Substitutions in a nanobody designed against an HD domain-containing protein

The starting design was a 113-residue nanobody (VHH) modelled against a mostly helical surface of an HD domain-containing protein from Actinomycetes. All structures and binding changes described here were predicted by computation, not observed in experiments.

Target sequence: MAKQAATLTDVLGHDADLVTASAWLHDIGYSPALAETGFHPLDGARYLRRVERADERLCSLVAHHSGAMVEAEERGMLDELTGEFPLPDPELLSALTYSDMTTGPDGTHLPVERRLSEILERYAPGDLVHRAVTRSRPDLVKAVRSVEARESALRRPAGRTTRSADVGRGRSL

Starting design: QVQLQESGGGLVQPGGSLRLSCAASGTLEDILYLGWYRQAPGKERELVASISSGGSTGYAESVEGRFTISRDNVKNTLYLQMNSLKPEDTAMYYCRDYGSNSWGQGTQVTVSS

Co-folded model of the target and the binder:
Amino acid sequence: MAKQAATLTDVLGHDADLVTASAWLHDIGYSPALAETGFHPLDGARYLRRVERADERLCSLVAHHSGAMVEAEERGMLDELTGEFPLPDPELLSALTYSDMTTGPDGTHLPVERRLSEILERYAPGDLVHRAVTRSRPDLVKAVRSVEARESALRRPAGRTTRSADVGRGRSL
Amino acid sequence: QVQLQESGGGLVQPGGSLRLSCAASGTLEDILYLGWYRQAPGKERELVASISSGGSTGYAESVEGRFTISRDNVKNTLYLQMNSLKPEDTAMYYCRDYGSNSWGQGTQVTVSS
């Protein structure tokens, strides 16, 4: 997972290290020592903020990784999640989602559709996680496709533009 | 800051319909997650419906099948189509942009004979 995030250096520019760290840390909330609510994005983000005093951008990426808002809504925790952790930069969140959704349980690269199928097979259709992933599927696919498109564009030899080191640009909100 | 303005509320009989609108002052394409909330007198504000930028929707159990959330990114407008209205739907309705944590001022919906 972190390896996928690291290979996105050209897409992410200056923020590659932040996304790589979030990819390593996004699931720490599953640790029994950290679990408070049983909702791992929130439990992990709280630990990073309260104990590790981590960068707030990192905490928000962990809090909102891979469709966390949809799962929070299914759990009745959407206001708790969004009230404590703001949504991160969409570009960074998409990069984290790409890393998570294209890495299989053995660490190998998978297409997003196979990764989603693998996740959905672990849960019964009525299970909360199954419902949440099913609901968030179009968002997850959209995020992966957006990163793939940027990555493909940066590798094109039509580079009348300068190298990727000059591609850094602000995003308006 | 994104500013949000609701409209379309009013007085309606049970079984009637209303369509709420929420106009955004910014570019809606940058808004990842939008919601409609409502607050009845003496109650806490509750989520009614949500919509993501990818088009995934969620509904409170009490409104599922009767309400439809939608967005029009060209018009920068979020909608809530409310059908088969019941007295229990009487509330102040608010739209929310989760990205900026912005709320509208609200529009009143009253369902009464």
């Amino acid at each position: 997972m972190a390896k996928q995030a690291a290979t996105l250096t050209d897409v992410l520019g200056h923020d590659a290290d932040l996304v790589t760290a979030s990819a390593w840390l996004h699931d720490i909330g599953y640790s029994p020592a950290l679990a408070e609510t049983g909702f791992h994005p929130l439990d992990g983000a709280r630990y990073l903020r309260r104990v590790e005093r981590a960068d707030e951008r990192l905490c928000s990426l962990v809090a909102h990784h891979s469709g966390a808002m949809v799962e929070a809504e299914e759990r009745g925790m959407l206001d708790e999640l969004t009230g404590e952790f703001p949504l991160p930069d969409p570009e960074l969140l998409s990069a984290l989602t790409y890393s998570d959704m294209t890495t299989g349980p053995d660490g190998t690269h998978l297409p997003v559709e196979r990764r989603l199928s693998e996740i959905l097979e672990r849960y019964a259709p009525g299970d909360l996680v199954h419902r949440a992933v099913t609901r968030s599927r179009p968002d997850l696919v959209k995020a992966v496709r957006s990163v793939e498109a940027r990555e493909s564009a940066l590798r094109r030899p039509a580079g009348r533009t300068t190298r990727s080191a000059d591609v850094g640009r602000g995003r308006s909100l | 800051q994104v500013q949000l303005q609701e409209s379309g509320g009013g007085l309606v009989q049970p079984g009637g319909s209303l369509r709420l609108s929420c106009a955004a002052s910014g570019t809606l394409e940058d808004i990842l997650y939008l919601g409609w909330y409502r607050q009845a007198p003496g109650k806490e504000r509750e989520l009614v419906a949500s919509i993501s930028s990818g088009g995934s929707t969620g509904y409170a159990e009490s409104v599922e099948g009767r309400f439809t959330i939608s967005r029009d990114n060209v018009k920068n407008t979020l909608y809530l189509q409310m059908n088969s209205l019941k007295p229990e739907d009487t509330a102040m309705y608010y739209c929310r942009d989760y990205g900026s944590n912005s709320w509208g001022q609200g529009t009143q919906v009253t369902v009464s004979s």

Residues were numbered sequentially along each chain, without an antibody numbering scheme. In the binder's CDR1 loop, L32 rested on target P90, while Y33 lay against M69 and V70 and hydrogen-bonded to E73 and R135. CDR2 formed hydrogen bonds with target E73, R135, D139 and K142. In CDR3, R96 made a salt bridge with target D79 and a hydrogen bond to T82, and Y98 covered M69, L78 and T82. From the framework, Y37 hydrogen-bonded to target D79 and L47 touched E73.

In trial 1, with S to D at position 50, the predicted affinity of the binder for the target fell sharply. This CDR2 serine had hydrogen-bonded to target E73 and R135, whereas the variant could not be placed reliably. A carboxylate so close to E73 was probably repelled.

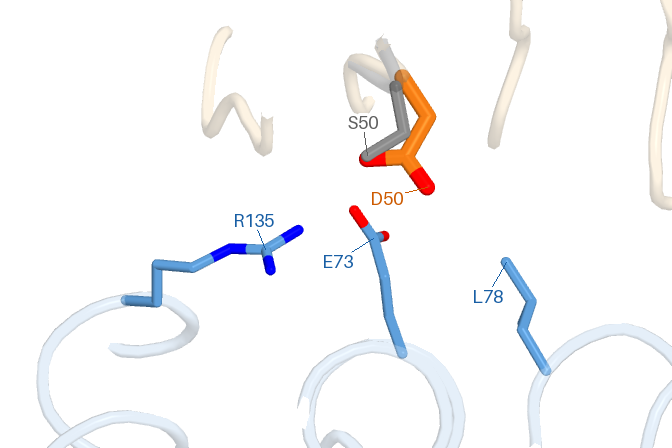
S to D at position 50, overlaid on the earlier pose, with the old side chain gray, the new one orange and target E73, L78 and R135 blue. Each close-up shows one of several predicted models, with close polar atoms joined by dashes; the text follows the consensus of the predictions, so the two can differ.

Introduced into the binder in trial 2, D to S at position 30 gave a predicted affinity that was roughly conserved. Neither side chain kept a steady contact with the target from this CDR1 position, which may explain why removing the charge mattered little. The working design retained D30.

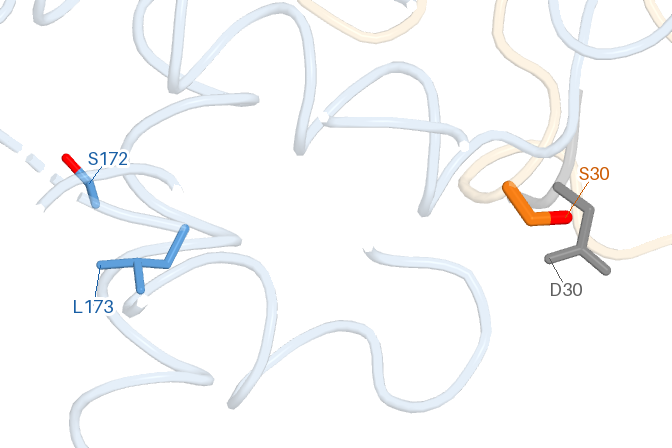
D to S at position 30, with target S172 and L173.

In trial 3, with Y to I at position 33, the binder's modelled hold on the target loosened greatly, and no dependable pose emerged. Isoleucine is hydrophobic, but it lacks both the ring that lay on target M69 and V70 and a hydroxyl to bond with E73 and R135.

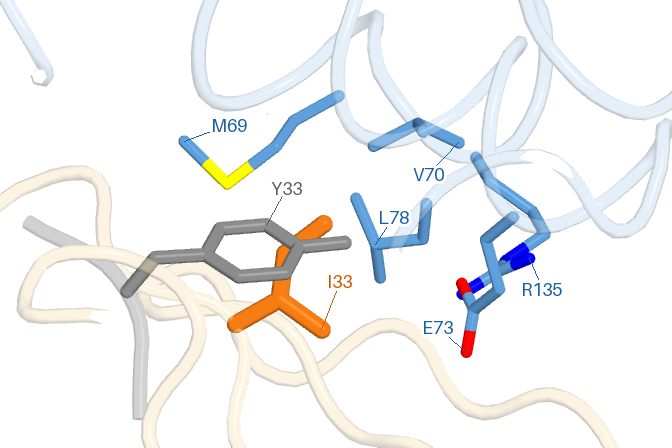
Y to I at position 33, with target M69, V70, E73, L78 and R135.

Trial 4, G to D at position 58, greatly weakened predicted affinity. The CDR2 glycine had only grazed target E73 and R135, and the variant's placement was uncertain. As at position 50, added negative charge near E73 was a plausible cause.

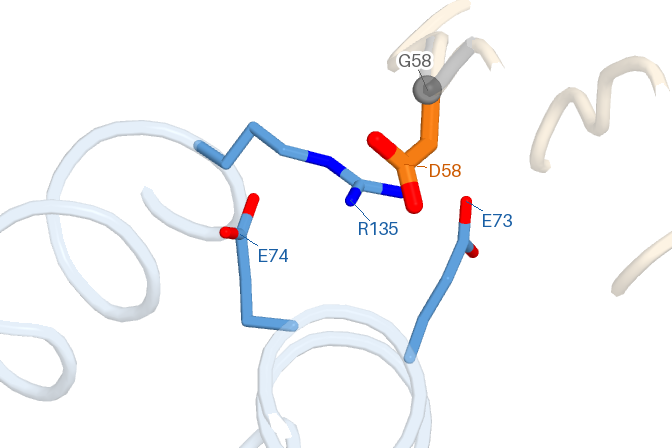
G to D at position 58, overlaid on the earlier pose, with target E73, E74 and R135.

Carrying G to K at position 58 in trial 5, the modelled complex appeared more stable than that of the working design. Where glycine had offered little, lysine lay along target E73 and R135 and formed a salt bridge with E74, apparently outweighing its closeness to the like charge of R135. The pose also shifted. Binder Y33 gained packing against E73 and L78, and S56 gained a hydrogen bond to R135, while binder L32, Y37 and L47 lost their packing on P90, D79 and E73, respectively. K58 entered the working design.

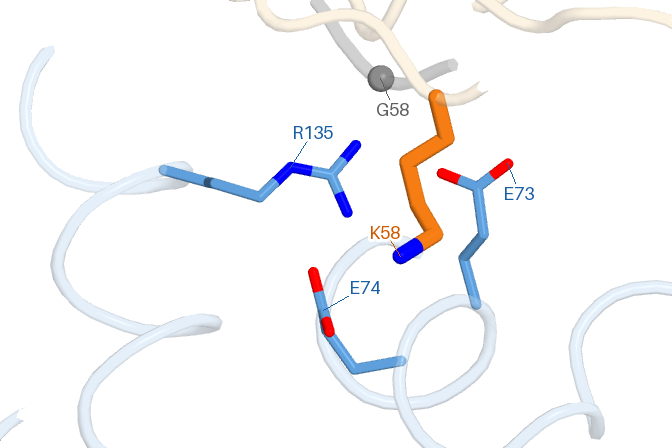
G to K at position 58, with target E73, E74 and R135.

In trial 6, with S to D at position 56, computed affinity fell steeply. The CDR2 serine had leaned on target R135 and hydrogen-bonded to it. Aspartate can pair with arginine, yet the variant had no reliable pose, perhaps because the surrounding target surface, including D139, was acidic.

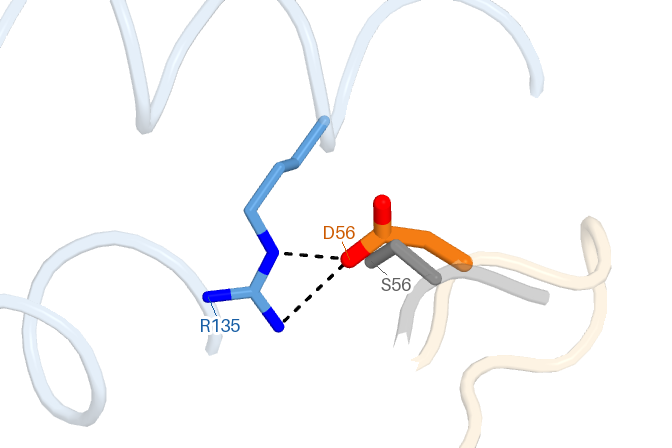
S to D at position 56, with target R135.

Introduced in trial 7, S to W at position 50 gave a severely compromised predicted affinity. Serine had hydrogen-bonded to target E73, and no convincing arrangement was found with tryptophan. Its indole was probably too bulky for a site occupied by a small hydroxyl side chain.

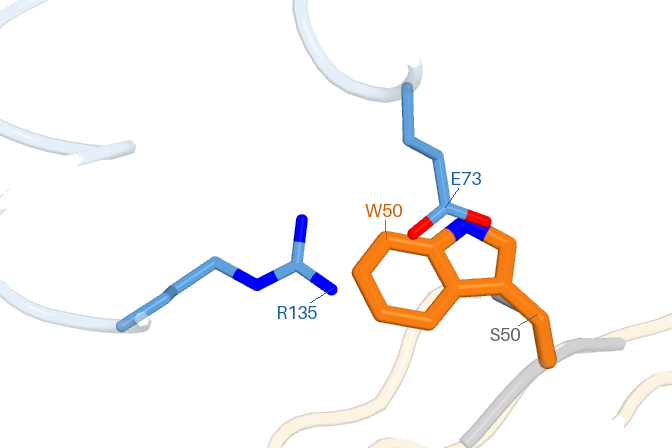
S to W at position 50, overlaid on the earlier pose, with target E73 and R135.

In trial 8, with Y to N at position 33, the predicted hold loosened markedly. In the working design, tyrosine spanned target M69, V70, E73 and L78 and hydrogen-bonded to E73. The variant's pose was unresolved. Asparagine can donate hydrogen bonds, but was likely too short and polar to replace the ring.

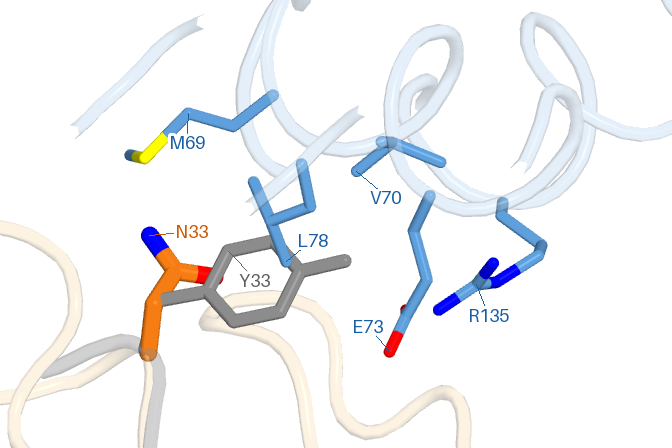
Y to N at position 33, overlaid on the earlier pose, with target M69, V70, E73, L78 and R135.

Trial 9, Y to S at position 98, strongly weakened the expected affinity. The CDR3 tyrosine had rested against target L78, and the serine variant could not be positioned with confidence. Serine presumably offered too little surface to cover the leucine.

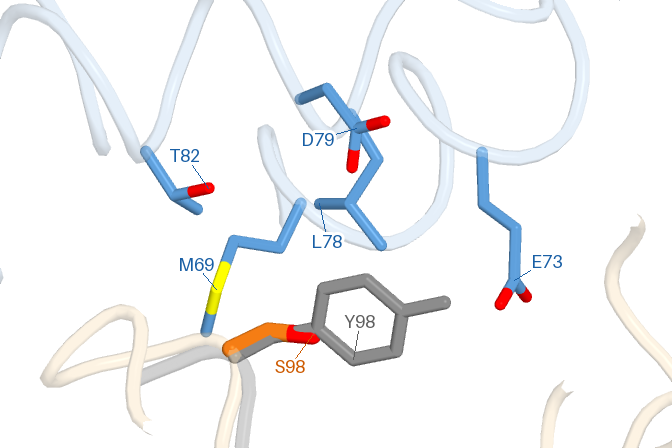
Y to S at position 98, with target M69, E73, L78, D79 and T82.

Carrying Y to Q at position 98 in trial 10, the modelled complex appeared less stable than that of the working design. Glutamine still reached target L78, although a flexible amide probably suited it less than a ring. Hydrogen bonds from binder Y37 to D79 and from R96 to T82 were lost. Binder S52 gained one to D139, and S56 moved its bond to the backbone of R135.

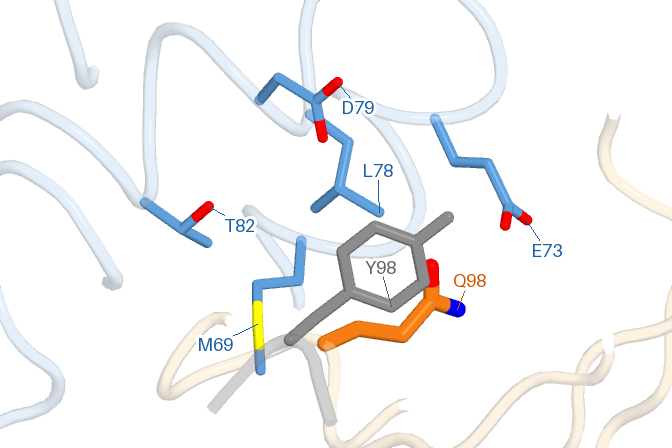
Y to Q at position 98, with target M69, E73, L78, D79 and T82.

In trial 11, with G to K at position 99, predicted affinity fell sharply. The CDR3 glycine had scarcely reached L87, in a target loop. Lysine packed against that leucine, but binder Y33 lost its contact with target L78, suggesting that a side chain here disturbed the neighbouring fit.

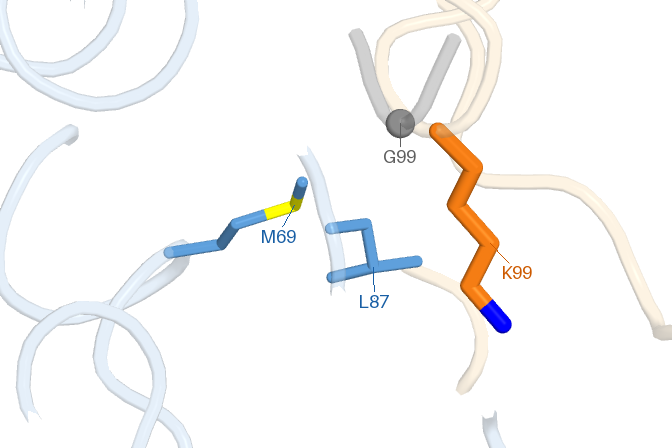
G to K at position 99, with target M69 and L87.

Introduced in trial 12, Y to R at position 33 gave a much poorer computed affinity, with no trustworthy pose. Although arginine could complement target E73, it probably could not reproduce the tyrosine's packing on M69, V70 and L78.

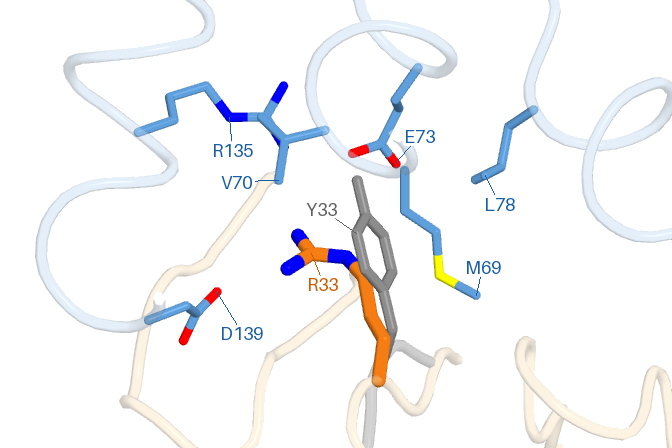
Y to R at position 33, with target M69, V70, E73, L78, R135 and D139.

In trial 13, with G to M at position 99, the modelled hold loosened greatly. Glycine's faint contact with target L87 gave way to an uncertain placement. Because methionine is neutral, charge alone seemed unlikely to explain this position's sensitivity.

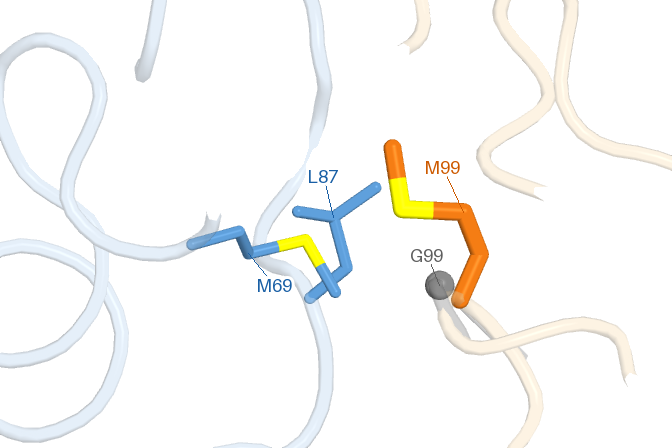
G to M at position 99, with target M69 and L87.

Trial 14, S to Y at position 53, severely weakened predicted affinity. This CDR2 serine had only brushed target D139, and the variant had no well-defined pose. Crowding was possible, but the contacts did not establish a cause.

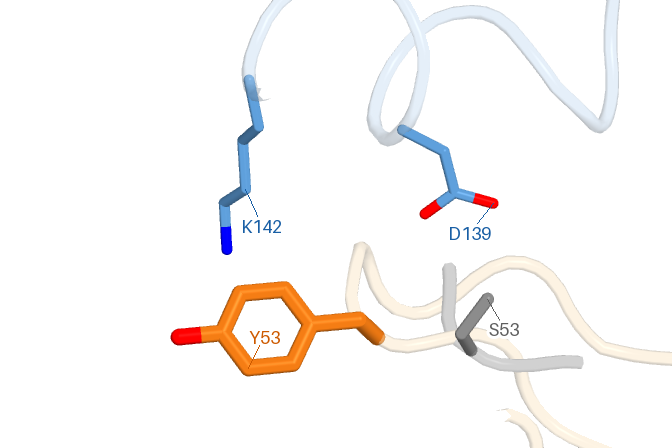
S to Y at position 53, with target D139 and K142.

Carrying G to W at position 99 in trial 15, the modelled complex appeared far less stable than that of the working design, and its geometry was unreliable. Together with lysine and methionine, tryptophan suggested that the site beside target L87 needed glycine's small size or backbone freedom.

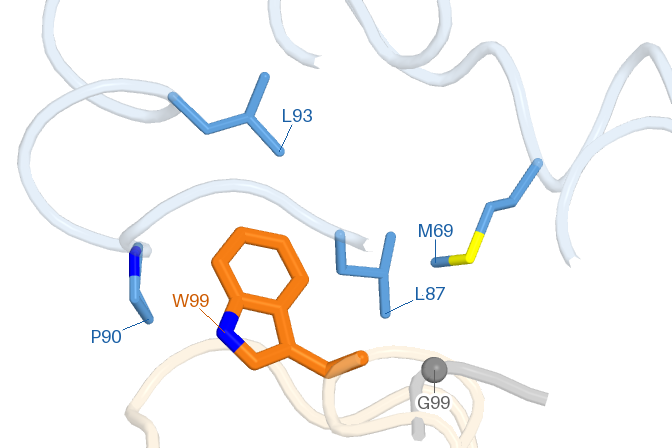
G to W at position 99, with target M69, L87, P90 and L93.

In trial 16, with Y to F at position 98, predicted affinity rose. Both rings lay against target L78, so the contacts did not explain the gain. One possibility was that phenylalanine kept the aromatic surface missing from serine and glutamine while avoiding the cost of partly burying a hydroxyl. F98 joined K58 in the working design.

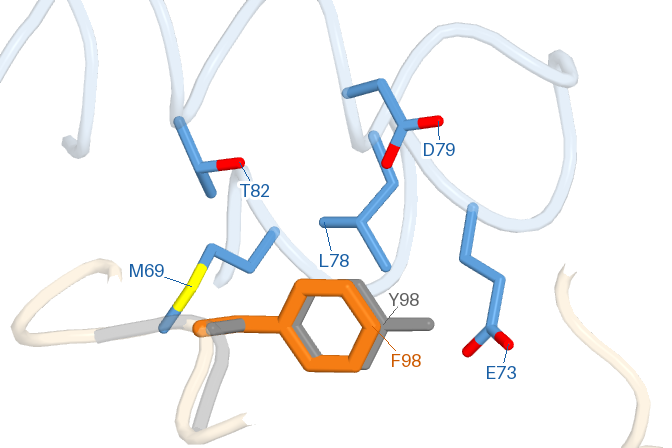
Y to F at position 98, with target M69, E73, L78, D79 and T82.

Introduced in trial 17, K to Y at position 58 gave a heavily compromised predicted affinity. Lysine had lain against target E73 and paired with E74, whereas the variant could not be placed securely. Tyrosine cannot form that salt bridge, which suggested that positive charge mattered more here than filling space.

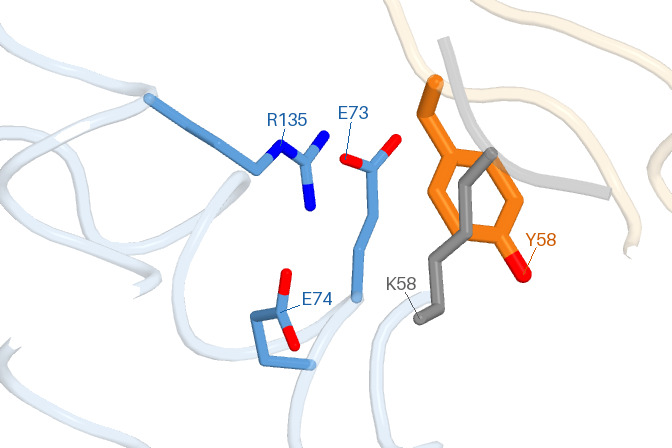
K to Y at position 58, with target E73, E74 and R135.

In trial 18, with Y to E at position 33, the computed hold loosened greatly, leaving no credible pose. Tyrosine had covered target M69 and V70 and hydrogen-bonded to E73. Glutamate removed the ring and probably set a negative charge against that acidic partner.

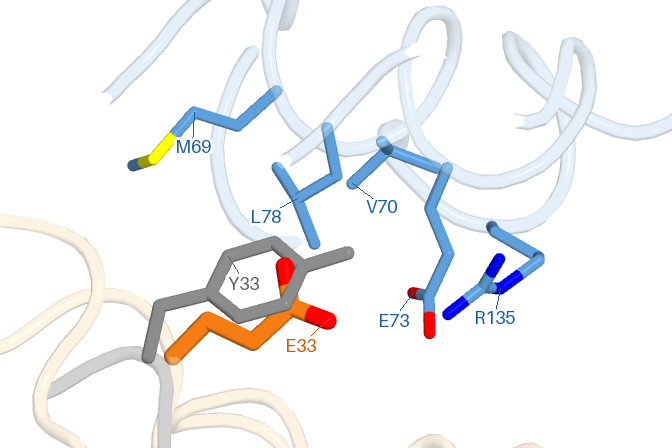
Y to E at position 33, overlaid on the earlier pose, with target M69, V70, E73, L78 and R135.

The best design combined G to K at position 58 with Y to F at position 98. It was predicted to bind far better than the starting design, with moderate confidence in the modelled interface.

Final design: QVQLQESGGGLVQPGGSLRLSCAASGTLEDILYLGWYRQAPGKERELVASISSGGSTKYAESVEGRFTISRDNVKNTLYLQMNSLKPEDTAMYYCRDFGSNSWGQGTQVTVSS

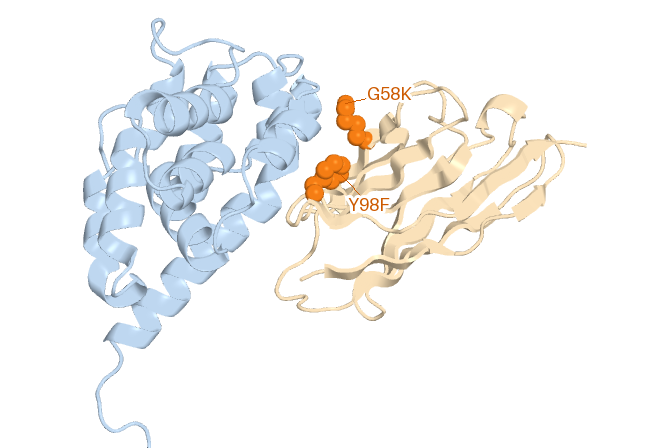
The final complex, with the target pale blue, the binder pale orange and the side chains that differ from the start as orange spheres.

Against this target, the predictions favored aromatic side chains over the hydrophobic helical patch, with hydrogen-bond donors and positive charges facing the nearby acids. Binder position 33 did best with tyrosine, which covered target M69 and V70 while bonding to E73. Position 98 preferred phenylalanine against L78, and position 58 preferred lysine beside E73 and E74. Small hydroxyl side chains suited positions 50 and 56, facing E73 and R135, respectively. Binder Y37 and R96 engaged target D79, R96 also bonded to T82, and the G54 backbone bonded to D139, although these positions were never varied. Binder D30 touched P90 in the final model but had earlier tolerated serine. The predictions disfavored acidic residues at binder positions 33, 50, 56 and 58, loss of the ring at 33 or 98, and large side chains at 50, 53 or 99.